Student: The target is an ArnR1-like winged helix-turn-helix domain-containing protein from Bacillales, and the binder is a nanobody.
Target sequence, possibly one domain of the protein: MRFIYSILREINEKSLPTAKDYGYKQREFENLIFTLEKEGYVERVLRIDTFFSLKPARLTQKGHELLESLRYFDESYPGKKGLINWLKVEKEESSYAEDIEDY
Starting nanobody: QVQLVESGGGLVQPGGSLRLSCVDSRSFSYVLKMNWYRQAPGKERELVAALRHSGATTYADSVKGRFTISRDNAKNTVYLQMRDLKPEDTAVYYCNLEGLFRSLGNPWGQGTQVTVSS

This is the structural model for those sequences.
């Protein structure tokens, strides 16, 4: 969910996030954006032949609602330069309650 | 193809404990909500516990204080810790994960049987 929070936030701020910001391959990044548009969270992504741009892109109402549900990330958000490491944290997360039984 | 597998069920005496596991091949990075349901013979399937991506939890009134839902993202596993088990808890337990992207679907596993009997 950390990627989703970040990309919705950065599109909404019109900061023009890039695949490099996340450590993603360009095609992987574009496919995630296209999926967000197909699912109705983002609109007006520019794509003509091989050209891709987030410049005209904006959040839909559904996209704004999803971003608001993710605002618990506000406090830890590092900005664009820290995103690669910040995304790695999510992959290693576990809930506290799991550990109570293993003792 | 996405495959979801529940395990950890069994026969246990009243007051006993079990931990159910649900392993899914999907990355939890795109899962909005993780659910445990149960279905007793002759009854409808009911929601027992839910864990939202935020960490917020919801429990059925009948299991509050006895059951705990949790996750381990590194293992792609959702847990249901059950304590102080009662005969009324006897059912087949299913996990179900609600994804952000509908193209992945919301699969059901075969379930795991929990039987609480003297």
């Amino acid at each position: 969910m950390r990627f989703i929070y970040s990309i919705l936030r950065e599109i909404n701020e019109k900061s023009l996030p890039t695949a490099k910001d996340y450590g993603y391959k360009q095609r992987e990044f574009e496919n995630l954006i296209f999926t967000l548009e197909k699912e109705g969270y983002v609109e007006r992504v520019l794509r003509i032949d091989t050209f891709f741009s987030l410049k005209p892109a904006r959040l839909t109402q559904k996209g704004h609602e999803l971003l608001e549900s993710l605002r618990y990330f506000d406090e830890s958000y590092p900005g664009k330069k820290g995103l690669i490491n910040w995304l790695k944290v999510e992959k290693e997360e576990s809930s506290y309650a799991e550990d109570i039984e293993d003792y | 193809q996405v495959q979801l597998v529940e395990s950890g069920g069994g026969l246990v005496q009243p007051g006993g404990s079990l931990r159910l596991s649900c392993v899914d091949s999907r990355s939890f990075s795109y899962v909005l909500k993780m659910n445990w349901y149960r279905q007793a013979p002759g009854k409808e399937r009911e929601l027992v516990a839910a864990l939202r991506h935020s960490g917020a939890t919801t429990y059925a009134d009948s299991v509050k204080g006895r059951f705990t839902i949790s996750r381990d993202n590194a293992k792609n596993t959702v847990y249901l810790q059950m304590r102080d088990l009662k005969p009324e808890d006897t059912a087949v337990y299913y996990c179900n994960l609600e994804g952000l992207f509908r193209s992945l679907g919301n699969p059901w596993g075969q379930g795991t049987q929990v039987t609480v009997s003297s």
What is this target, and where does the nanobody sit on it?

Tutor: Winged helix-turn-helix domains are compact folds, many of which bind DNA. Every pose and outcome we discuss is computed, and no binding has been tested in the laboratory. Numbering runs sequentially along each chain.

The modelled site has a greasy part, with the target's Ile4, Leu36, Tyr41 and Leu66, and a more polar edge running from Glu90 to Tyr96. In the binder's CDR3, Leu100 packs against the target's Ile4, Tyr41 and Leu66, Phe101 covers Thr35 and Leu36, and Arg102 hydrogen-bonds through its backbone to Glu39. In CDR2, His53 and Ser54 meet the target's Tyr72. In CDR1, Ser29 and Tyr30 reach Met1, Glu90 and Ile4. Framework residues 71 to 74 line the polar edge. This start is the first incumbent.

Student: Should I prioritize L100E/F101L, in CDR3, when choosing which binders to make?

Tutor: No, deprioritize it; predicted binding falls sharply, and the incumbent stays. Leu100 and Phe101 both sit on the target's greasy surface, and the new design has no reliable placement from which to read replacement contacts. A likely reason is that Glu100 brings a charge to a nonpolar patch, while Leu101 gives up an aromatic ring. The two changes come together, so neither can be blamed alone.

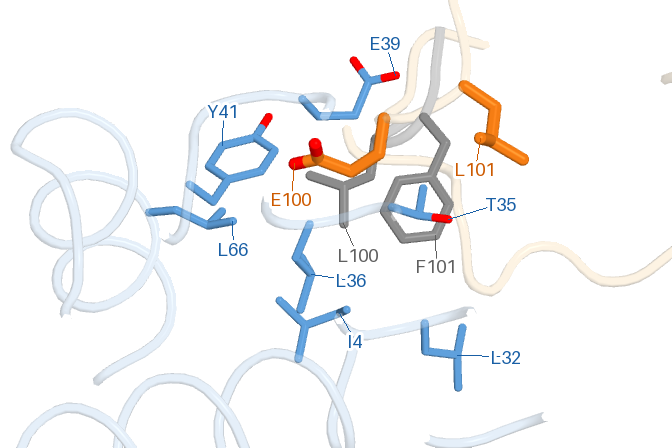
Close-up of L100E/F101L laid onto the earlier design's pose, near the target's Ile4, Leu36, Tyr41 and Leu66 (old side chains gray, new ones orange, target residues blue). Throughout, dashed lines are the polar contacts of just the one model drawn; the text goes by what most predictions agree on, which may be fewer bonds.

Student: True or false: S54G/F101W, in CDR2 and CDR3, would cost the binder some of its binding to the target?

Tutor: True; a large loss is predicted, so the incumbent is unchanged. Ser54 rests against the target's Tyr72, and Phe101 against Thr35 and Leu36. The model cannot place the new design dependably. Trp101 stays aromatic but is bulkier than Phe, so it may not fit the same space; Gly54 also removes a side chain. Either could contribute.

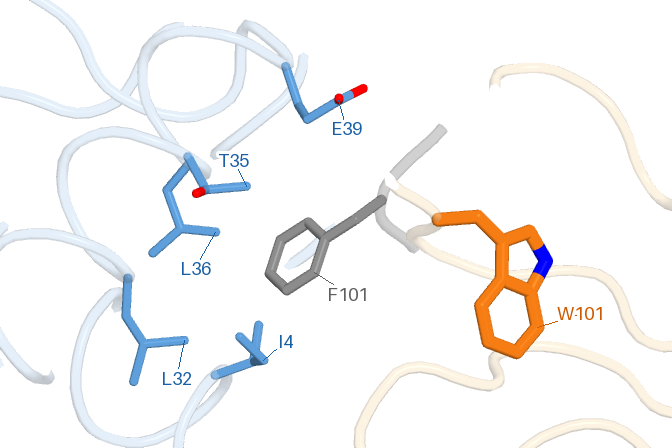
Close-up of F101W laid onto the earlier design's pose, near the target's Leu32, Thr35, Leu36 and Glu39.

Student: Is S54E/L100Q a favourable change for binding the target?

Tutor: No, unfavourable; the predicted drop is again large, and the incumbent holds. Position 54 faces the target's Tyr72, and position 100 faces Ile4, Tyr41 and Leu66. No trustworthy pose emerges to show what the new residues do. Gln100 is uncharged but polar, which probably suits that nonpolar patch poorly. The share due to Glu54 is unknown.

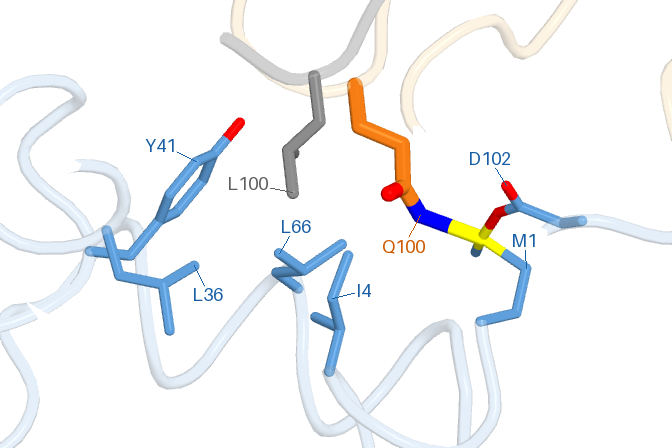
Close-up of L100Q, near the target's Ile4, Leu36, Tyr41 and Leu66.

Student: Should I prioritize S54N/R102K?

Tutor: Yes, prioritize it; predicted binding rises, and both changes carry forward in a new incumbent. Asn54 still packs against the target's Tyr72, and Lys102 keeps the backbone hydrogen bond to Glu39. Nearby, the binder's Ser103 gains a hydrogen bond to Glu39. Arg102 had sat close to the target's Lys62, a like charge, and that clash no longer appears. Easing it may help, though the pair is not separated.

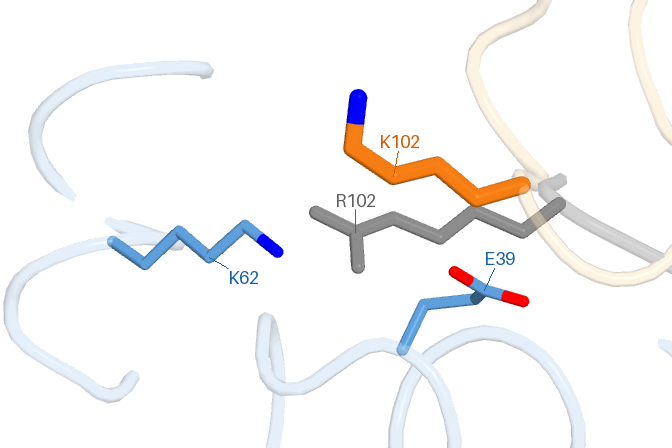
Close-up of R102K, near the target's Glu39 and Lys62.

Student: True or false: S29M/N54M, in CDR1 and CDR2, would cost the binder some binding?

Tutor: True; the model predicts a loss, and the incumbent stays. Ser29 bonds to the target's Met1 through its backbone and also hydrogen-bonds to Glu90. Met29 keeps the backbone bond but only packs against Glu90 and Lys91. Met54 still touches Tyr72. The pose shifts, and the binder's His53 loses its packing on Ser69 and its backbone hydrogen bond to Tyr72. Greasy Met29 is probably a poor exchange beside charged residues.

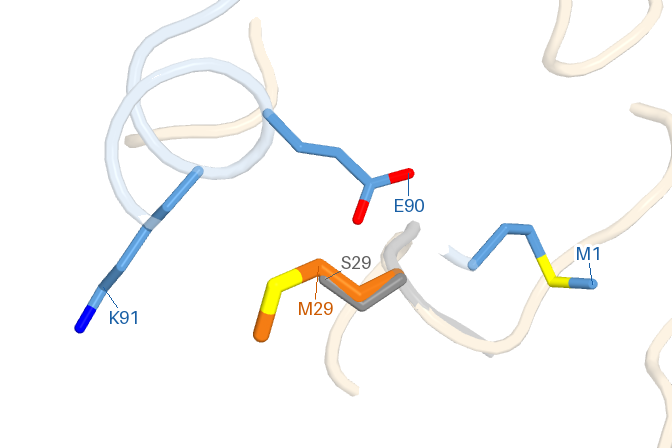
Close-up of S29M, near the target's Met1, Glu90 and Lys91.

Student: Would Y30V/F101D be favourable?

Tutor: No, unfavourable; predicted binding drops a long way, leaving the incumbent in place. Tyr30 packs against the target's Ile4, while Phe101 now covers Thr35, Leu36 and Glu39. The new design yields no dependable pose. Asp101 swaps a ring for a negative charge near the target's negative Glu39, a plausible cause. Val30 is also smaller than Tyr, so the blame may be shared.

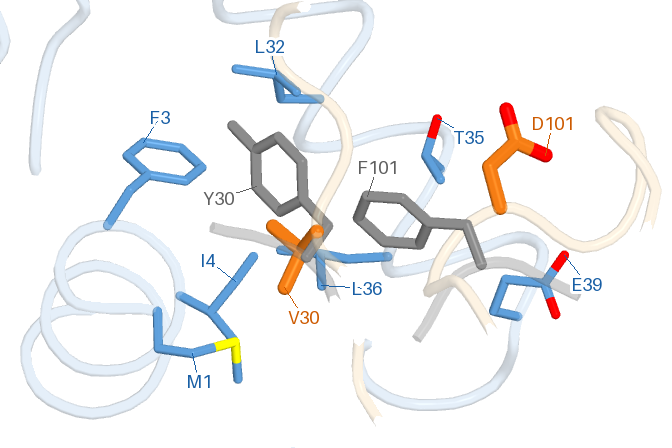
Close-up of Y30V/F101D, near the target's Ile4, Leu32, Leu36 and Glu39.

Student: Does H53N/L100Y deserve priority?

Tutor: No, deprioritize it; a large fall in binding is predicted, and the incumbent remains. His53 packs against the target's Met1, Ser69, Leu70 and Tyr72, with hydrogen bonds to Tyr72 from both backbone and side chain. Leu100 sits on Ile4, Tyr41 and Leu66. The new arrangement cannot be modelled with confidence. Tyr100 may be too large for Leu's place, and Asn53 lacks His's ring; the two effects cannot be told apart.

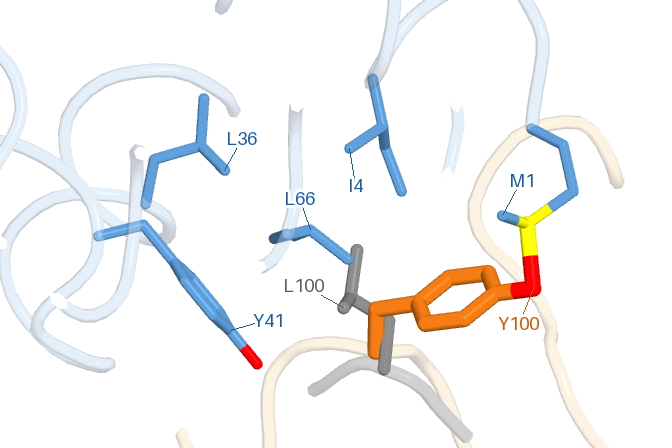
Close-up of L100Y, near the target's Ile4, Leu36, Tyr41 and Leu66.

Student: True or false: V31L/H53I would cost the binder some binding?

Tutor: True; the predicted loss is large, so nothing carries forward. Val31 only grazes the target's Met1, whereas His53 has the broad contact with Met1, Ser69, Leu70 and Tyr72. Again the model gives no firm placement. Ile53 is greasy but its side chain cannot hydrogen-bond to Tyr72, which may explain the fall. Leu31 is a milder change, though it is not tested alone.

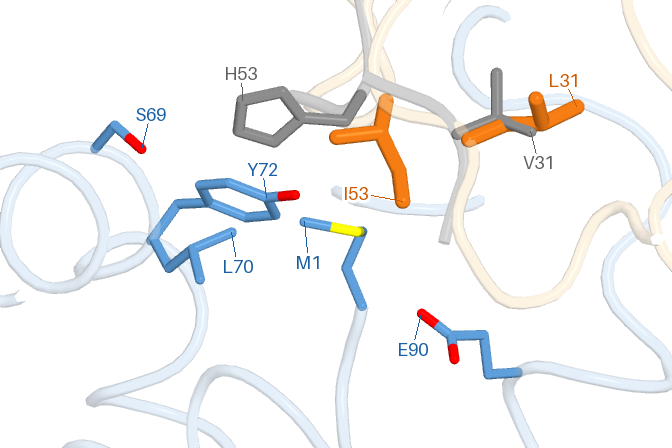
Close-up of V31L/H53I laid onto the earlier design's pose, near the target's Met1, Ser69, Leu70 and Tyr72.

Student: Is S29I/Y30L, in CDR1, a favourable change?

Tutor: No, unfavourable; binding is predicted to fall, and the incumbent stands. Ile29 keeps the backbone bond to the target's Met1 but replaces the hydrogen bond to Glu90 with packing. Leu30 still packs against Ile4. The pose shifts, and the binder's His53, Leu100 and Ser103 lose contacts with Ser69, Tyr41 and Glu39 respectively. As with Met29, a greasy side chain beside Glu90 may be unhelpful, but Leu30 could also contribute.

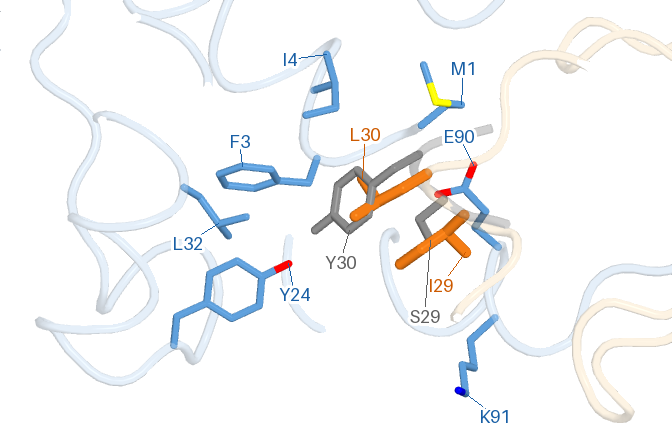
Close-up of S29I/Y30L, near the target's Met1, Ile4, Leu32 and Glu90.

Student: Should I prioritize Y30F/L32W/G99R, which spans CDR1 and CDR3?

Tutor: Yes, prioritize it; predicted binding improves, and all three changes join the incumbent. Phe30 packs against the target's Ile4 and now Leu32. Trp32 packs against Met1 and Leu66, which the binder's Leu32 only skimmed. Arg99, like Gly99, has no steady contact. The pose shifts: Phe101 gains Ile4, while Ser29 loses its hydrogen bond to Glu90, His53 its packing on Ser69, and Leu100 its backbone bond to Tyr41. More aromatic surface on the greasy patch may outweigh those losses.

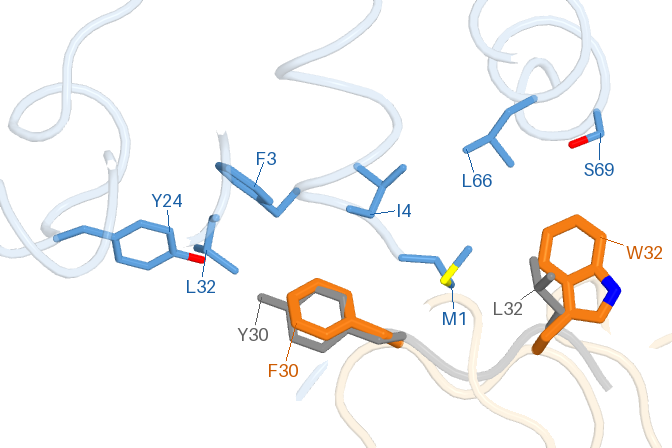
Close-up of Y30F/L32W, near the target's Met1, Ile4, Leu32 and Leu66.

Student: True or false: L51S/N54V/G55M, all in CDR2, would cost the binder some binding?

Tutor: True; a large loss is predicted, and the incumbent is kept. Leu51 lightly touches the target's Ser95, Asn54 packs against Tyr72, and Gly55 has no steady contact. The new loop has no reliable pose. Val54 loses Asn's polar group, but these modest contacts do not explain so large a fall, nor show which change matters.

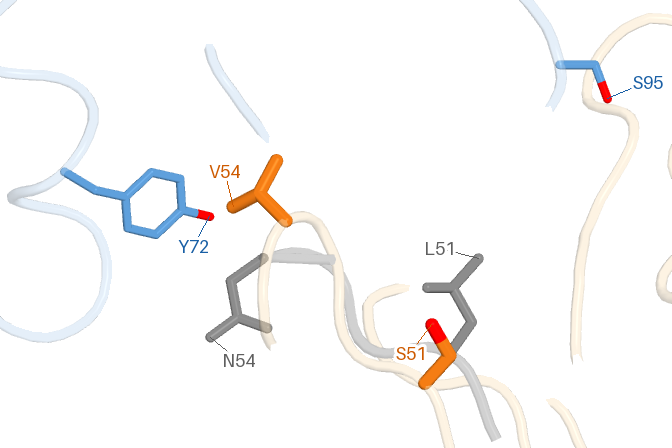
Close-up of L51S/N54V, near the target's Tyr72 and Ser95.

Student: Would F30M/N54W be favourable?

Tutor: No, unfavourable; the prediction is weaker binding, so the incumbent stays. Met30 still packs against the target's Ile4 but loses Leu32. Trp54 continues to pack against Tyr72, so its larger ring brings no new partner. Losing the aromatic ring at position 30 is a reasonable suspect, though Trp54 is not cleared.

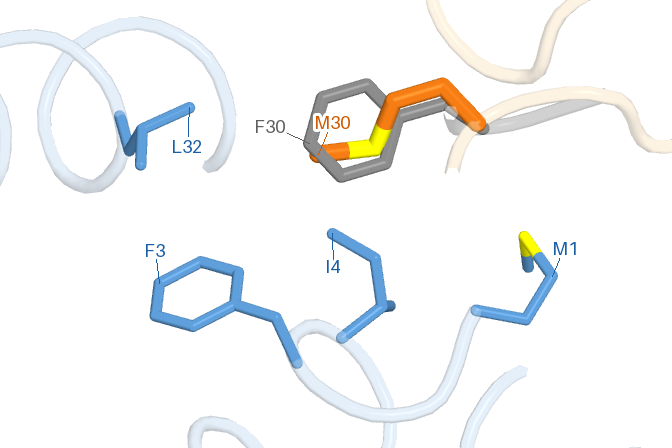
Close-up of F30M, near the target's Met1, Phe3, Ile4 and Leu32.

Student: Does H53M/L100Y merit priority?

Tutor: No, deprioritize it; predicted binding falls sharply, and the incumbent is unchanged. His53 packs against the target's Met1 and Tyr72 and hydrogen-bonds to Tyr72; Leu100 packs against Ile4, Tyr41 and Leu66. No credible pose replaces them. Met53 cannot supply His's side-chain hydrogen bond, and Tyr100 is again bulkier than Leu. Tyr100 has now failed twice, but each time alongside a change at His53.

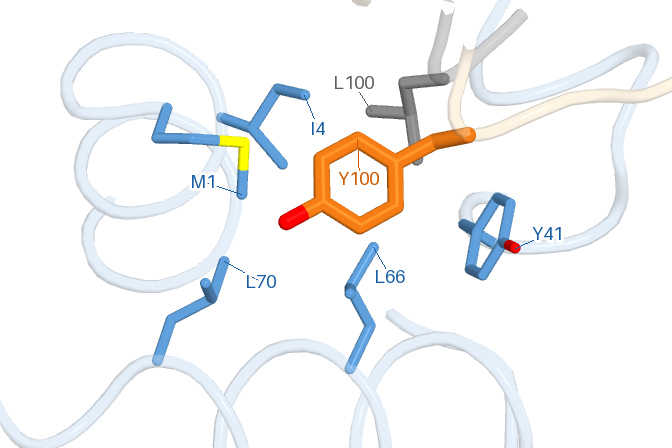
Close-up of L100Y, near the target's Met1, Ile4, Tyr41 and Leu66.

Student: True or false: N54S/K102E would cost the binder some binding?

Tutor: True; the predicted loss is large, and the incumbent holds. Ser54 still packs against the target's Tyr72, and Glu102 even keeps the backbone hydrogen bond to Glu39. But two negative side chains now sit close together, which probably hurts. The binder's Asn73 also loses its packing on Lys91. Ser54 is the starting residue, so Glu102 is the stronger suspect, not a proven one.

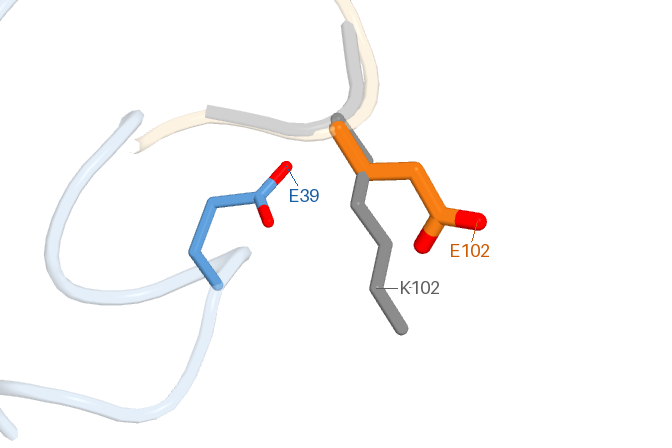
Close-up of K102E, near the target's Glu39.

Student: Is L51E/L100V a favourable change?

Tutor: Neutral, neither favourable nor harmful; predicted binding is about the same, and the incumbent is retained without these changes. Glu51 gains a hydrogen bond to the target's Ser95. Val100 keeps Leu's packing on Ile4, Tyr41 and Leu66 and adds a backbone bond to Tyr41. Val is also small and greasy, which may be why it is tolerated. Why the added contacts bring no gain is unclear.

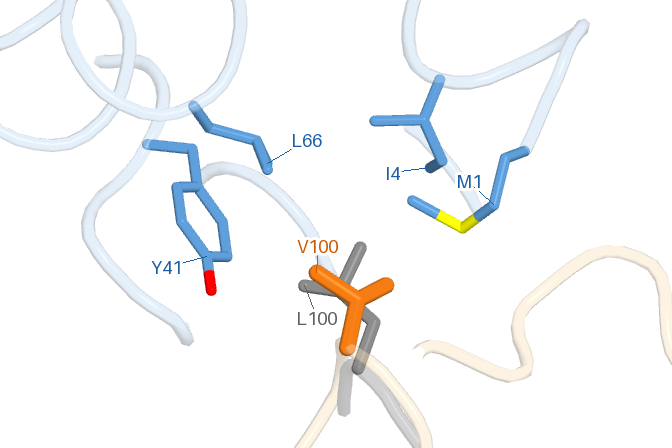
Close-up of L100V, near the target's Met1, Ile4, Tyr41 and Leu66.

Student: Should I prioritize F28L/S29R, in CDR1?

Tutor: Yes, prioritize it; predicted binding rises, and both changes enter the incumbent. Neither Phe28 nor Leu28 has a steady contact. Ser29 had none either in this pose, but Arg29 makes a backbone bond with the target's Met1, and the binder's Ser103 regains its hydrogen bond to Glu39. Met29 and Ile29 kept that same backbone bond and still lost, so Arg's positive charge near acidic Glu90 may matter, although no direct contact shows it.

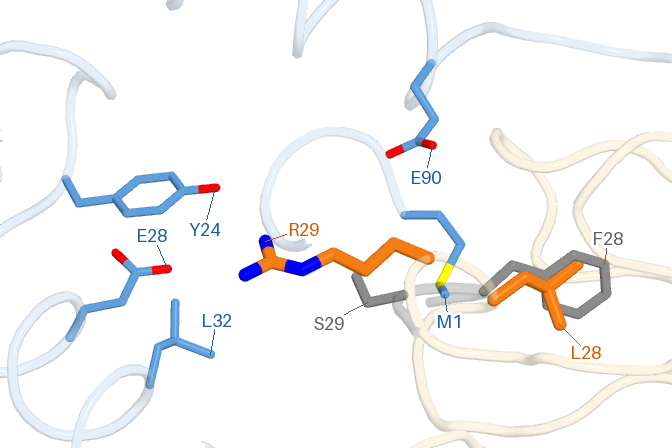
Close-up of F28L/S29R, near the target's Met1, Glu28, Leu32 and Glu90.

Student: True or false: F30Y/F101M would cost the binder some binding?

Tutor: True; a large loss is predicted, and the incumbent stays. Tyr30 keeps the target's Ile4 and Leu32 but loses Phe3. Met101 keeps Thr35 and Glu39 but gives up Ile4, Leu36 and Tyr41. Losing Phe101's broad aromatic face is the likelier cause, since Tyr30 is also in the starting design, but the two are not separated.

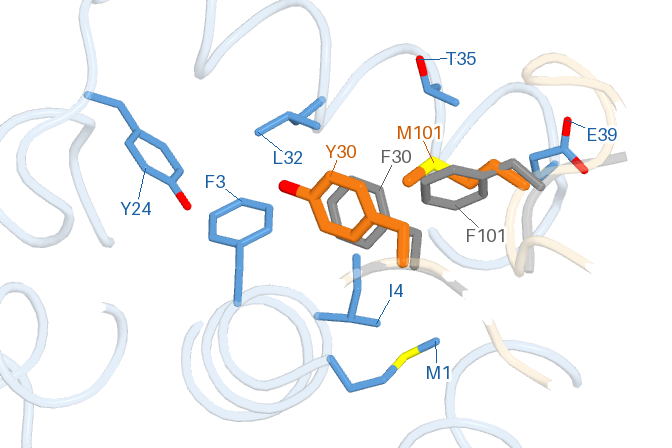
Close-up of F30Y/F101M, near the target's Phe3, Ile4, Leu32 and Thr35.

Student: So which design is best overall, and what does it contain?

Tutor: The best is the incumbent that gained F28L/S29R. Relative to the start it carries F28L/S29R/Y30F/L32W/S54N/G99R/R102K, and it is predicted to bind far better, with moderate confidence in the modelled interface.
Final design: QVQLVESGGGLVQPGGSLRLSCVDSRSLRFVWKMNWYRQAPGKERELVAALRHNGATTYADSVKGRFTISRDNAKNTVYLQMRDLKPEDTAVYYCNLERLFKSLGNPWGQGTQVTVSS

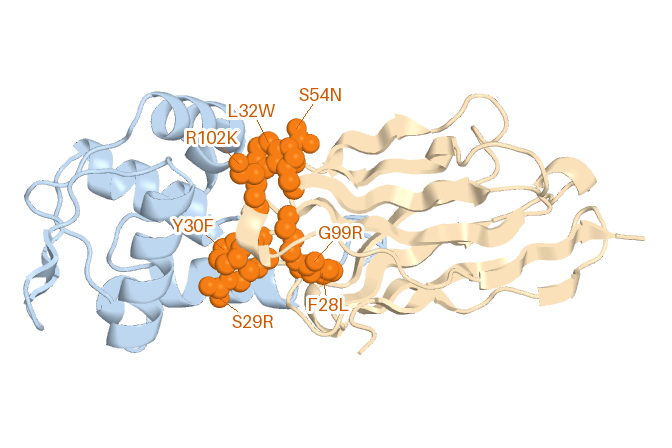
The whole final complex, with the target pale blue, the binder pale orange and the side chains that differ from the start as orange spheres.

Student: What does this target want from a binder?

Tutor: The predictions favor an aromatic and greasy core with polar, correctly charged edges.

At 101, keep Phe: Leu, Trp, Asp and Met all appear in designs with large losses, though always with a partner change. At 100, choose a small greasy side chain. Leu works and Val is tolerated, while Glu, Gln and Tyr accompany large losses. At 30, favor an aromatic, with Phe in the best design; Val, Leu and Met appear only in losing ones. Trp32 adds greasy contact, but arrives in a winning group.

At 53, keep His, which both packs and hydrogen-bonds; Asn, Ile and Met all coincide with large losses. At 54, Asn is the best supported choice. Many residues can touch the target's Tyr72 there, so contact alone is a poor guide.

Near the target's Glu39, favor Lys at 102 and avoid Glu. At 29, Arg looks better than greasy Met or Ile. Leave framework residues 71 to 74 alone: they hold the target's polar edge, largely through backbone bonds, and no change there is tried. The value of Leu28 and Arg99 remains open, since neither shows a steady contact.